# Designing a minibinder for a winged helix-turn-helix regulator

The target is a winged helix-turn-helix transcriptional regulator from Bacteroidota.

Target sequence: MGAAICCVLENGKMRFGELKKSIQGITERMLTLQLRKMEANKLIKRTVYAEVPPRVEYEMTSITRELDPIIKELQAWGEKHRKMMEHT

Starting minibinder: MKLFKRLIEEASQDPRIKEILETLLSIFETMAMLAQNEYNNRKKKGEDTEEIKRMIEMLEDTEYTLKEIISSA

The two are predicted to dock like this:
């Protein structure tokens, strides 16, 4: 569940309902707010297809894909710090 | 530690990078809240919680590092 929106989108484009199902416990309001924040910062791309009803898909931008190894390094540093504090 | 120092430097020089880091922190805070809620639900039901506890630890470790970088920039 962690960086779940990013992890789920690693596999390609997804619709809102598919994202909601993939993230256990998230409400529609929470997902909408997070997607808005990510879109505003260019972390995801939102595409609206003119269909009836309209199809909306989300996908990671290229810069967000570059963040994956960075996020893993941040987690590792935090883990190292946590373990250091446990032994002191 | 190279990445830690580089991110502080870049966020200090480019406000857009700092804003991106703050957005990531918001995402991890939201996920940690969801994981904590799920932990509490499983505990009430007597279900296994080991996987969700590890997920909470990972989220909190990432939050800690992001907070340190943002506050230092």
């Amino acid at each position: 569940m962690g960086a779940a929106i990013c992890c789920v989108l690693e596999n390609g484009k997804m619709r809102f309902g598919e994202l909601k199902k993939s993230i256990q416990g998230i409400t529609e309001r929470m997902l909408t707010l997070q997607l808005r924040k990510m879109e505003a910062n260019k972390l995801i791309k939102r595409t609206v297809y003119a269909e009836v009803p309209p199809r909306v898909e989300y996908e990671m931008t290229s810069i967000t894909r570059e963040l994956d190894p960075i996020i893993k390094e941040l987690q590792a540093w935090g883990e190292k710090h946590r373990k250091m504090m446990e032994h002191t | 530690m190279k990445l830690f120092k580089r991110l502080i430097e870049e966020a200090s020089q480019d406000p857009r990078i700092k804003e991106i880091l703050e957005t990531l922190l918001s995402i991890f805070e939201t996920m940690a809240m969801l994981a904590q809620n799920e932990y509490n639900n499983r505990k009430k039901k007597g279900e296994d919680t080991e996987e969700i506890k590890r997920m909470i630890e990972m989220l909190e470790d990432t939050e800690y590092t992001l907070k340190e970088i943002i506050s230092s920039a």

All structures here are predicted, and each effect comes from comparing computed interfaces, not from measurement.

## The binder's N-terminal end

Q: Binder Met1, in a loop, rests against target Trp77. What does serine in its place do?

A: The modelled interaction gets stronger, so this design becomes the parent, the best so far and the basis for further substitutions. Ser1 only grazes Trp77. The methionine contact seems dispensable, though the contacts do not explain the gain.

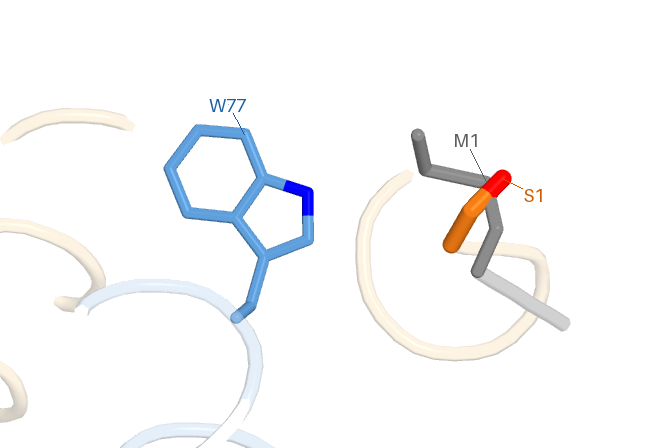
Serine in place of binder Met1 near target Trp77, with the old side chain gray, the new one orange and target residues blue. Each close-up shows one of several predicted models, with close polar atoms joined by dashes; the text counts only contacts that most of the models share.

Q: Binder Phe4, on helix 1, packs against target Trp77, and Ile27, on helix 2, against target Met38. What about isoleucine in place of Phe4 and threonine in place of Ile27?

A: The score is about level, and the parent stays. Ile4 still meets Trp77, while Thr27 trades the Met38 contact for a hydrogen bond to target Gln34, perhaps an even exchange.

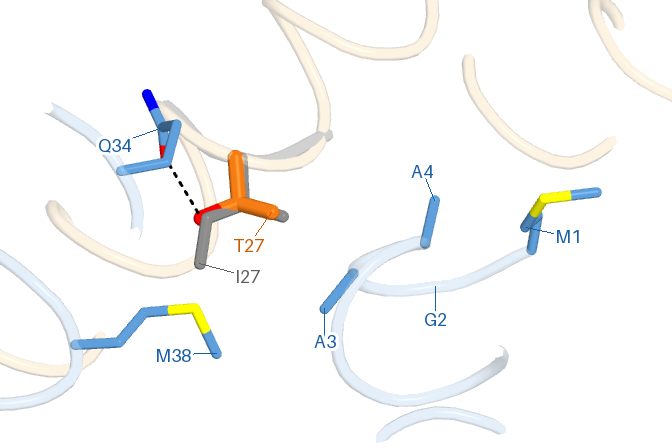
Threonine in place of binder Ile27, with target residues including Gln34 and Met38.

## Where helices 2 and 3 meet the target

Q: Binder Phe28, on helix 2, touches target Ile71. Thr65, on helix 3, packs against target Leu74 and Trp77 and hydrogen-bonds to the backbone of Leu74 and Gly78. What follows from histidine in place of Phe28 and serine in place of Thr65?

A: A large predicted gain makes this the new parent. His28 only brushes target Gly2, Ala3 and Ile71. Ser65 keeps the backbone bonds and Leu74 packing but leaves Trp77, and binder Ile69 now reaches Leu74. Smaller side chains may let the helices settle closer, but neither substitution can be credited alone.

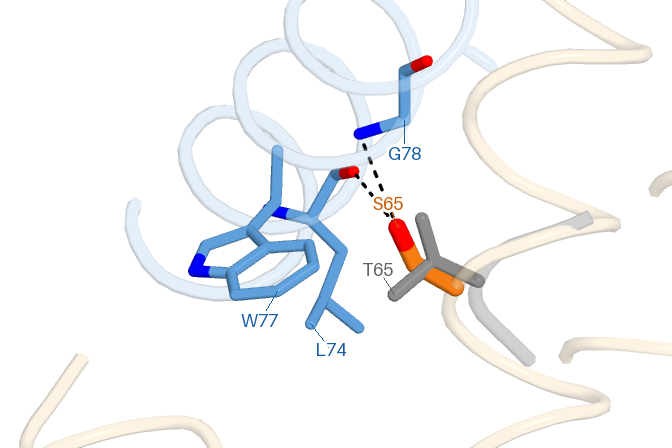
Serine in place of binder Thr65, with target Leu74, Trp77 and Gly78.

Q: On helix 2, binder Leu24 packs against target Ile71, and Ser26 hydrogen-bonds to target Lys37. How do methionine in place of Leu24 and proline in place of Ser26 fare?

A: They are predicted to destabilize the complex severely, and the parent is kept. The binder can no longer be placed with confidence. Proline is a natural suspect, since it disrupts helices and lacks serine's hydroxyl, but methionine may contribute too.

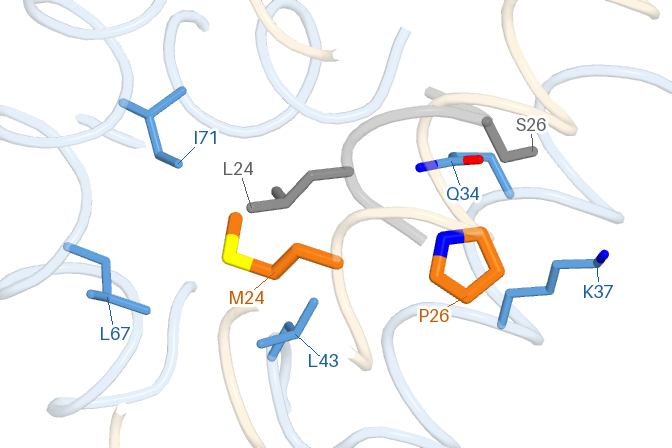
Methionine and proline in place of binder Leu24 and Ser26, with target residues including Lys37 and Ile71.

Q: Binder Leu34, on helix 2, lies against target Gly25, Ile26 and Met30, and Thr62, on helix 3, against target Gln75. What about valine in place of Leu34 and serine in place of Thr62?

A: The design is inferior by the score and is set aside. Val34 keeps the same partners, but Ser62 only skims the target. Binder Met31 picks up target Ile26, while binder Glu38 loses its hydrogen bond to target Gln24. Each substitution removes a carbon, which probably loosens the packing.

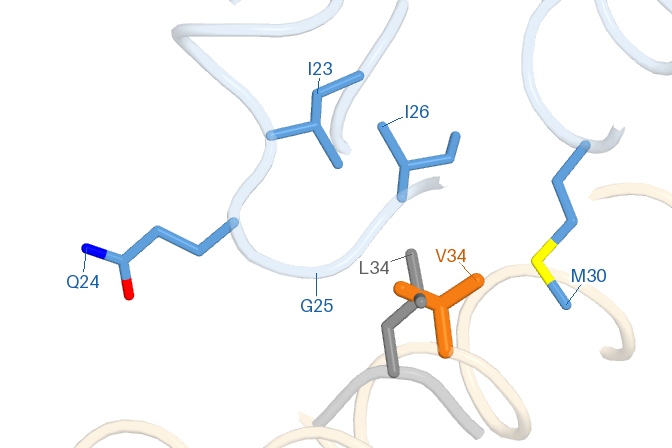
Valine in place of binder Leu34, with target residues including Gly25, Ile26 and Met30.

Q: What does phenylalanine in place of binder Leu24, the neighbor of target Ile71, do on its own?

A: The modelled interaction gets much weaker, so leucine stays. Phe24 reaches target Leu43 and Leu67 as well as Ile71. Along the same helix, however, binder Ile20 leaves target Asn41, Thr30 loses its hydrogen bond to target Gln34, and Met33 leaves target Met30. The ring suits these hydrophobic neighbors chemically, but its bulk probably levers helix 2 away.

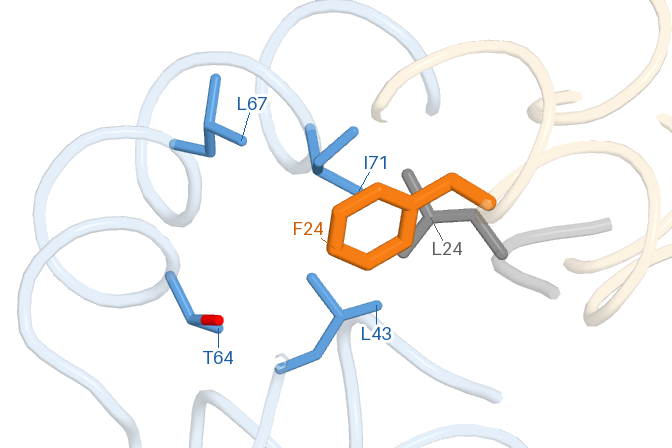
Phenylalanine in place of binder Leu24, with target Leu43, Thr64, Leu67 and Ile71.

## Polar contacts and nearby packing

Q: Binder Thr23, on helix 2, touches target Lys37 and hydrogen-bonds to Asn41. Tyr64, on helix 3, packs against and hydrogen-bonds to target His81. What happens with histidine in place of Thr23 and glutamate in place of Tyr64?

A: The pair is predicted to impair binding greatly and is dropped. No reliable arrangement of the complex emerges. Histidine may crowd a site that fits threonine, and glutamate lacks tyrosine's broad ring, but their effects cannot be separated.

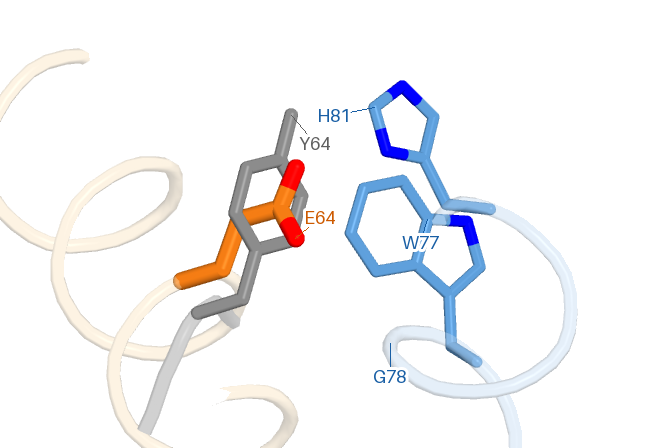
Glutamate in place of binder Tyr64, with target Trp77, Gly78 and His81.

Q: Binder Phe4 touches target Trp77, and Met58, on helix 3, touches target Gln75. What about tyrosine in place of Phe4 and phenylalanine in place of Met58?

A: The predicted loss is large, and the parent stands. Both residues keep their partners, but binder Thr62 loses contact with Gln75. A rigid ring at 58 may displace that neighbor, though the contacts hardly explain so large a drop.

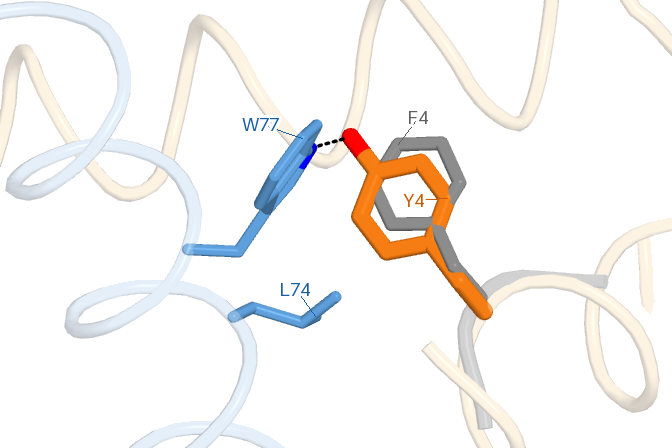
Tyrosine in place of binder Phe4, with target Leu74 and Trp77.

Q: Binder Thr30, on helix 2, packs against and hydrogen-bonds to target Gln34. Asp61, on helix 3, lies against target Gly78 and Glu79 and forms a salt bridge with Arg82. How do phenylalanine in place of Thr30 and alanine in place of Asp61 compare?

A: By the score, this design is far inferior, and it goes no further. Phe30 touches target Ile26, Met30 and Gln34, and Ala61 touches Gln75, Gly78 and Glu79. The hydrogen bond and salt bridge are gone, as is some packing by binder Leu34, Thr62 and Ile69. The new nonpolar contacts apparently cannot make up for these.

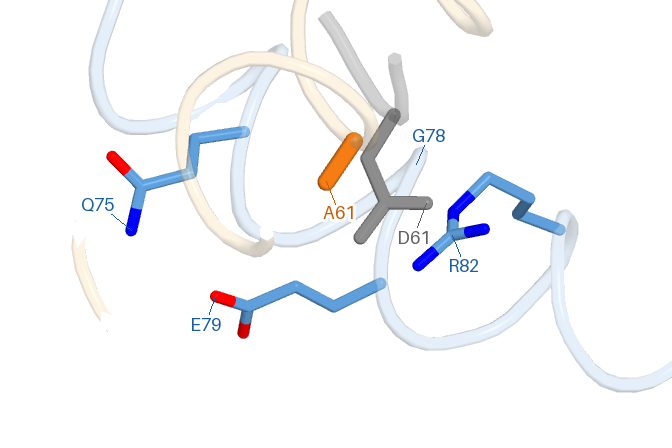
Alanine in place of binder Asp61, with target Gln75, Gly78, Glu79 and Arg82.

Q: Binder Leu3, on helix 1, packs against target Ile70 and Glu73, while Tyr64 engages target His81. What comes of lysine in place of Leu3 and glutamate in place of Tyr64?

A: The complex is predicted to be much less stable, so the parent remains. Lys3 forms a salt bridge with Glu73 but leaves Ile70, and Glu64 still touches and hydrogen-bonds to His81. Both designs with Glu64 fare poorly, suggesting that tyrosine's ring matters, although neither isolates it.

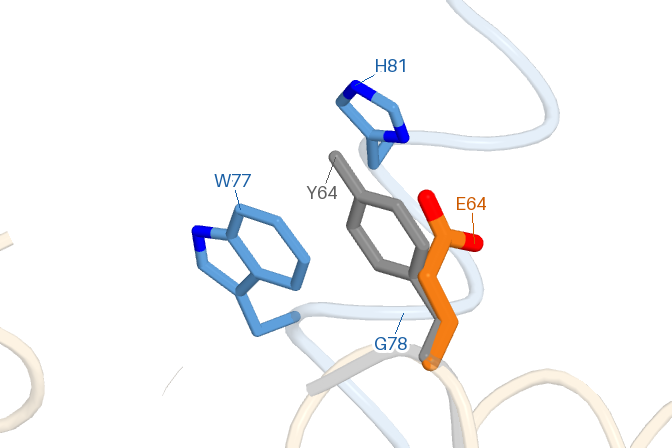
Glutamate in place of binder Tyr64, beside target Trp77, Gly78 and His81.

## Around the target's loops

Q: On helix 2, binder Met31 packs against target Ala4 and Ile23, and Glu38 hydrogen-bonds to target Gln24. What about alanine in place of Met31 and arginine in place of Glu38?

A: They are predicted to improve binding, and the design becomes the parent. Ala31 sits against target Ala3, while Arg38 both hydrogen-bonds to Gln24 and packs against it. Binder Phe4 gains target Leu74, although binder Arg16 comes near the like-charged target Lys42. Less bulk at 31, longer reach at 38, or both may improve the fit.

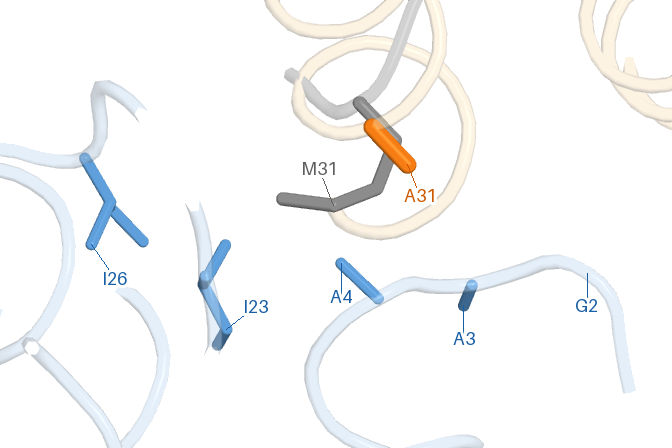
Alanine in place of binder Met31, with target residues including Ala3, Ala4 and Ile23.

Q: Binder Leu34 covers target Gly25, Ile26 and Met30, and Ser65 hydrogen-bonds to the target backbone at Leu74 and Gly78. What do arginine in place of Leu34 and glutamate in place of Ser65 do?

A: A steep predicted loss leaves the parent unchanged. The model cannot settle on how the proteins meet. Either substitution could be responsible: one brings charge to a nonpolar patch, the other a longer, charged side chain to a close backbone contact.

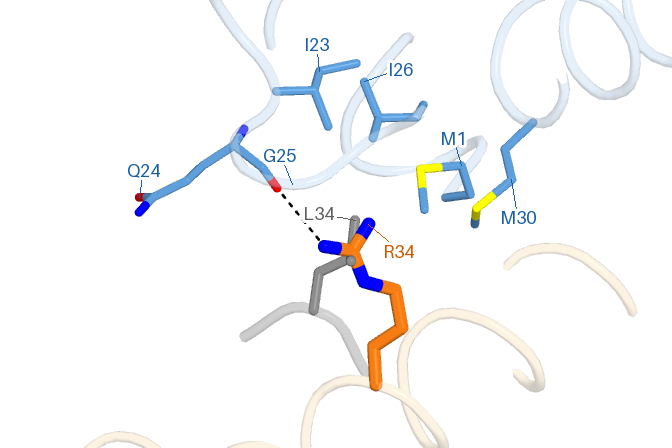
Arginine in place of binder Leu34, with target residues including Gly25, Ile26 and Met30.

## Near target Asn41 and Trp77

Q: Binder Glu19, on helix 2, rests on target Asn41, and Glu68, on helix 3, just brushes target Trp77. What about serine in place of Glu19 and phenylalanine in place of Glu68?

A: The pair is predicted to stabilize the complex and is carried forward. Ser19 hydrogen-bonds to Asn41, and Phe68 packs against Trp77. Binder Leu24 regains contact with target Ile71, while Ile69 leaves target Leu74. A hydroxyl facing an amide and a ring facing a ring are both plausible sources of the gain.

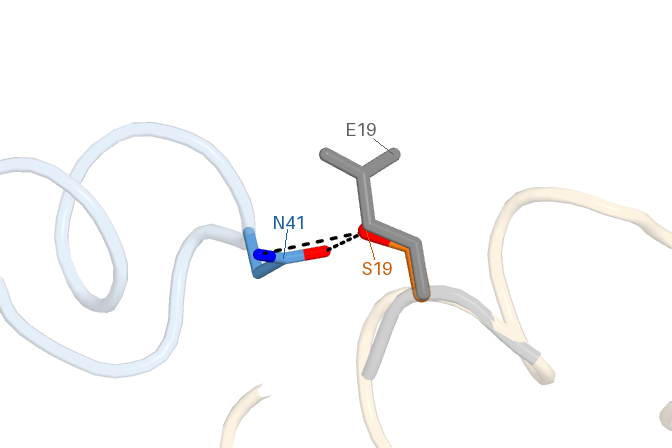
Serine in place of binder Glu19, with target Asn41.

Q: Binder Leu3 now touches target Glu73, and Phe68 target Trp77. How do phenylalanine in place of Leu3 and asparagine in place of Phe68 fare?

A: The modelled interaction weakens, and the parent is retained. Phe3 reaches target Ile70 as well as Glu73, but Asn68 scarcely meets Trp77, and binder Leu24 loses target Ile71. This fits a preference for a ring at 68 without proving it.

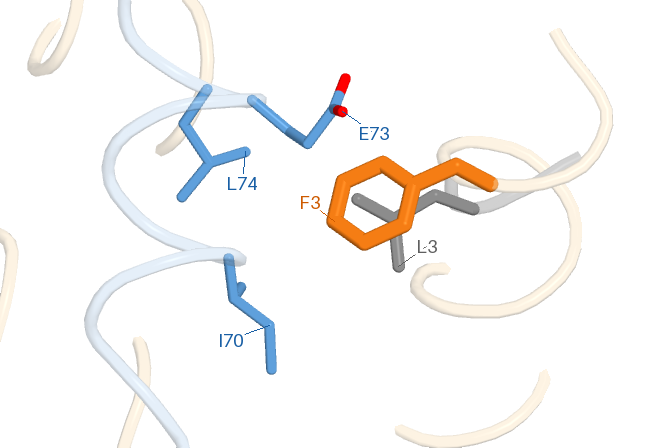
Phenylalanine in place of binder Leu3, with target Ile70, Glu73 and Leu74.

Q: Binder Phe4 packs against target Leu74 and Trp77, while Lys44, on helix 2, has no lasting target contact. What about valine in place of Phe4 and histidine in place of Lys44?

A: Predicted binding is about the same, so the parent stays. Val4 keeps only Trp77, and His44 makes no lasting contact either. Binder Leu7, Leu24 and His28 gain packing on target Leu74, Leu67 and Ile71, respectively. This may offset losing binder Glu57's salt bridge to target Arg82 and Tyr64's hydrogen bond to target His81.

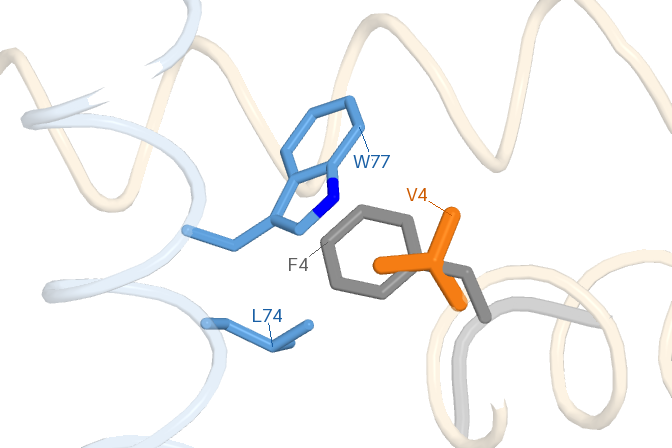
Valine in place of binder Phe4, with target Leu74 and Trp77.

Q: What does valine alone do in place of binder Phe4, which touches target Leu74 and Trp77?

A: Again the score hardly moves, and the parent is kept. The same packing gains appear and binder Glu57 again loses target Arg82, but Tyr64 keeps its hydrogen bond. Binder Leu7 seems to cover for the missing ring at Leu74, and the substitution at 44 appears to matter little.

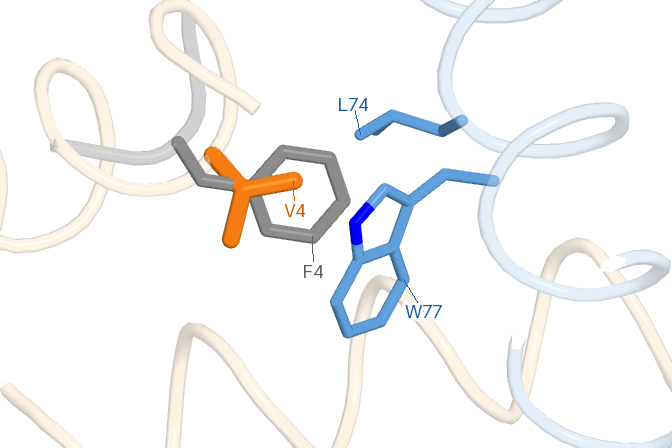
Valine alone in place of binder Phe4, beside target Leu74 and Trp77.

## What this target wants from a binder

The best design carries Ser1, Ser19, His28, Ala31, Arg38, Ser65 and Phe68. It is far superior to the start by the score, and its interface is predicted with confidence.

Final sequence: SKLFKRLIEEASQDPRIKSILETLLSIHETAAMLAQNRYNNRKKKGEDTEEIKRMIEMLEDTEYSLKFIISSA

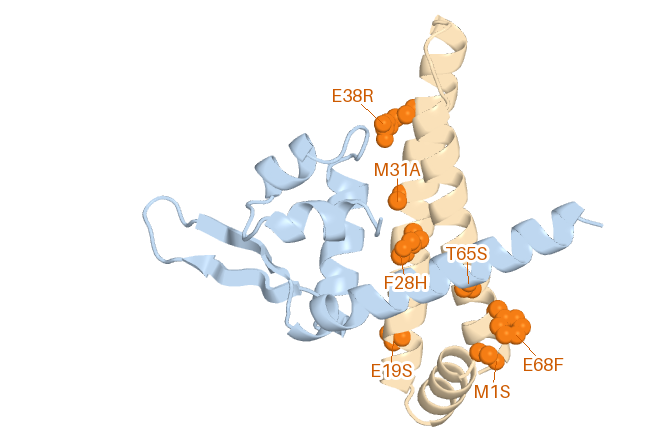
The whole final complex, with the target pale blue, the binder pale orange and side chains that differ from the start as orange spheres.

Most substitutions come in pairs, so preferences at single positions are largely inferred. On binder helix 2, the predictions favor leucine at 24 against target Ile71 and at 34 against target Gly25, Ile26 and Met30. Small hydroxyl side chains at 19, 23, 26 and 30 supply hydrogen bonds to target Asn41, Lys37 and Gln34. Histidine at 28, alanine at 31 and arginine at 38, beside target Gln24, each belong to a favored pair.

On helix 3, the predictions favor Asp61 opposite target Arg82, Met58 and Thr62 at target Gln75, Tyr64 at target His81, a small Ser65 against the target backbone, and Phe68 on target Trp77. Near the binder's N-terminus, serine is preferred to methionine at 1, and position 4 accepts phenylalanine, valine and probably isoleucine.

The predictions argue most directly against phenylalanine at binder position 24. They also caution against proline within helix 2, charge at 34, 64 or 65, and rings at 23, 30 or 58. Extra contacts at one residue seem to be of little use when they push its neighbors off the target.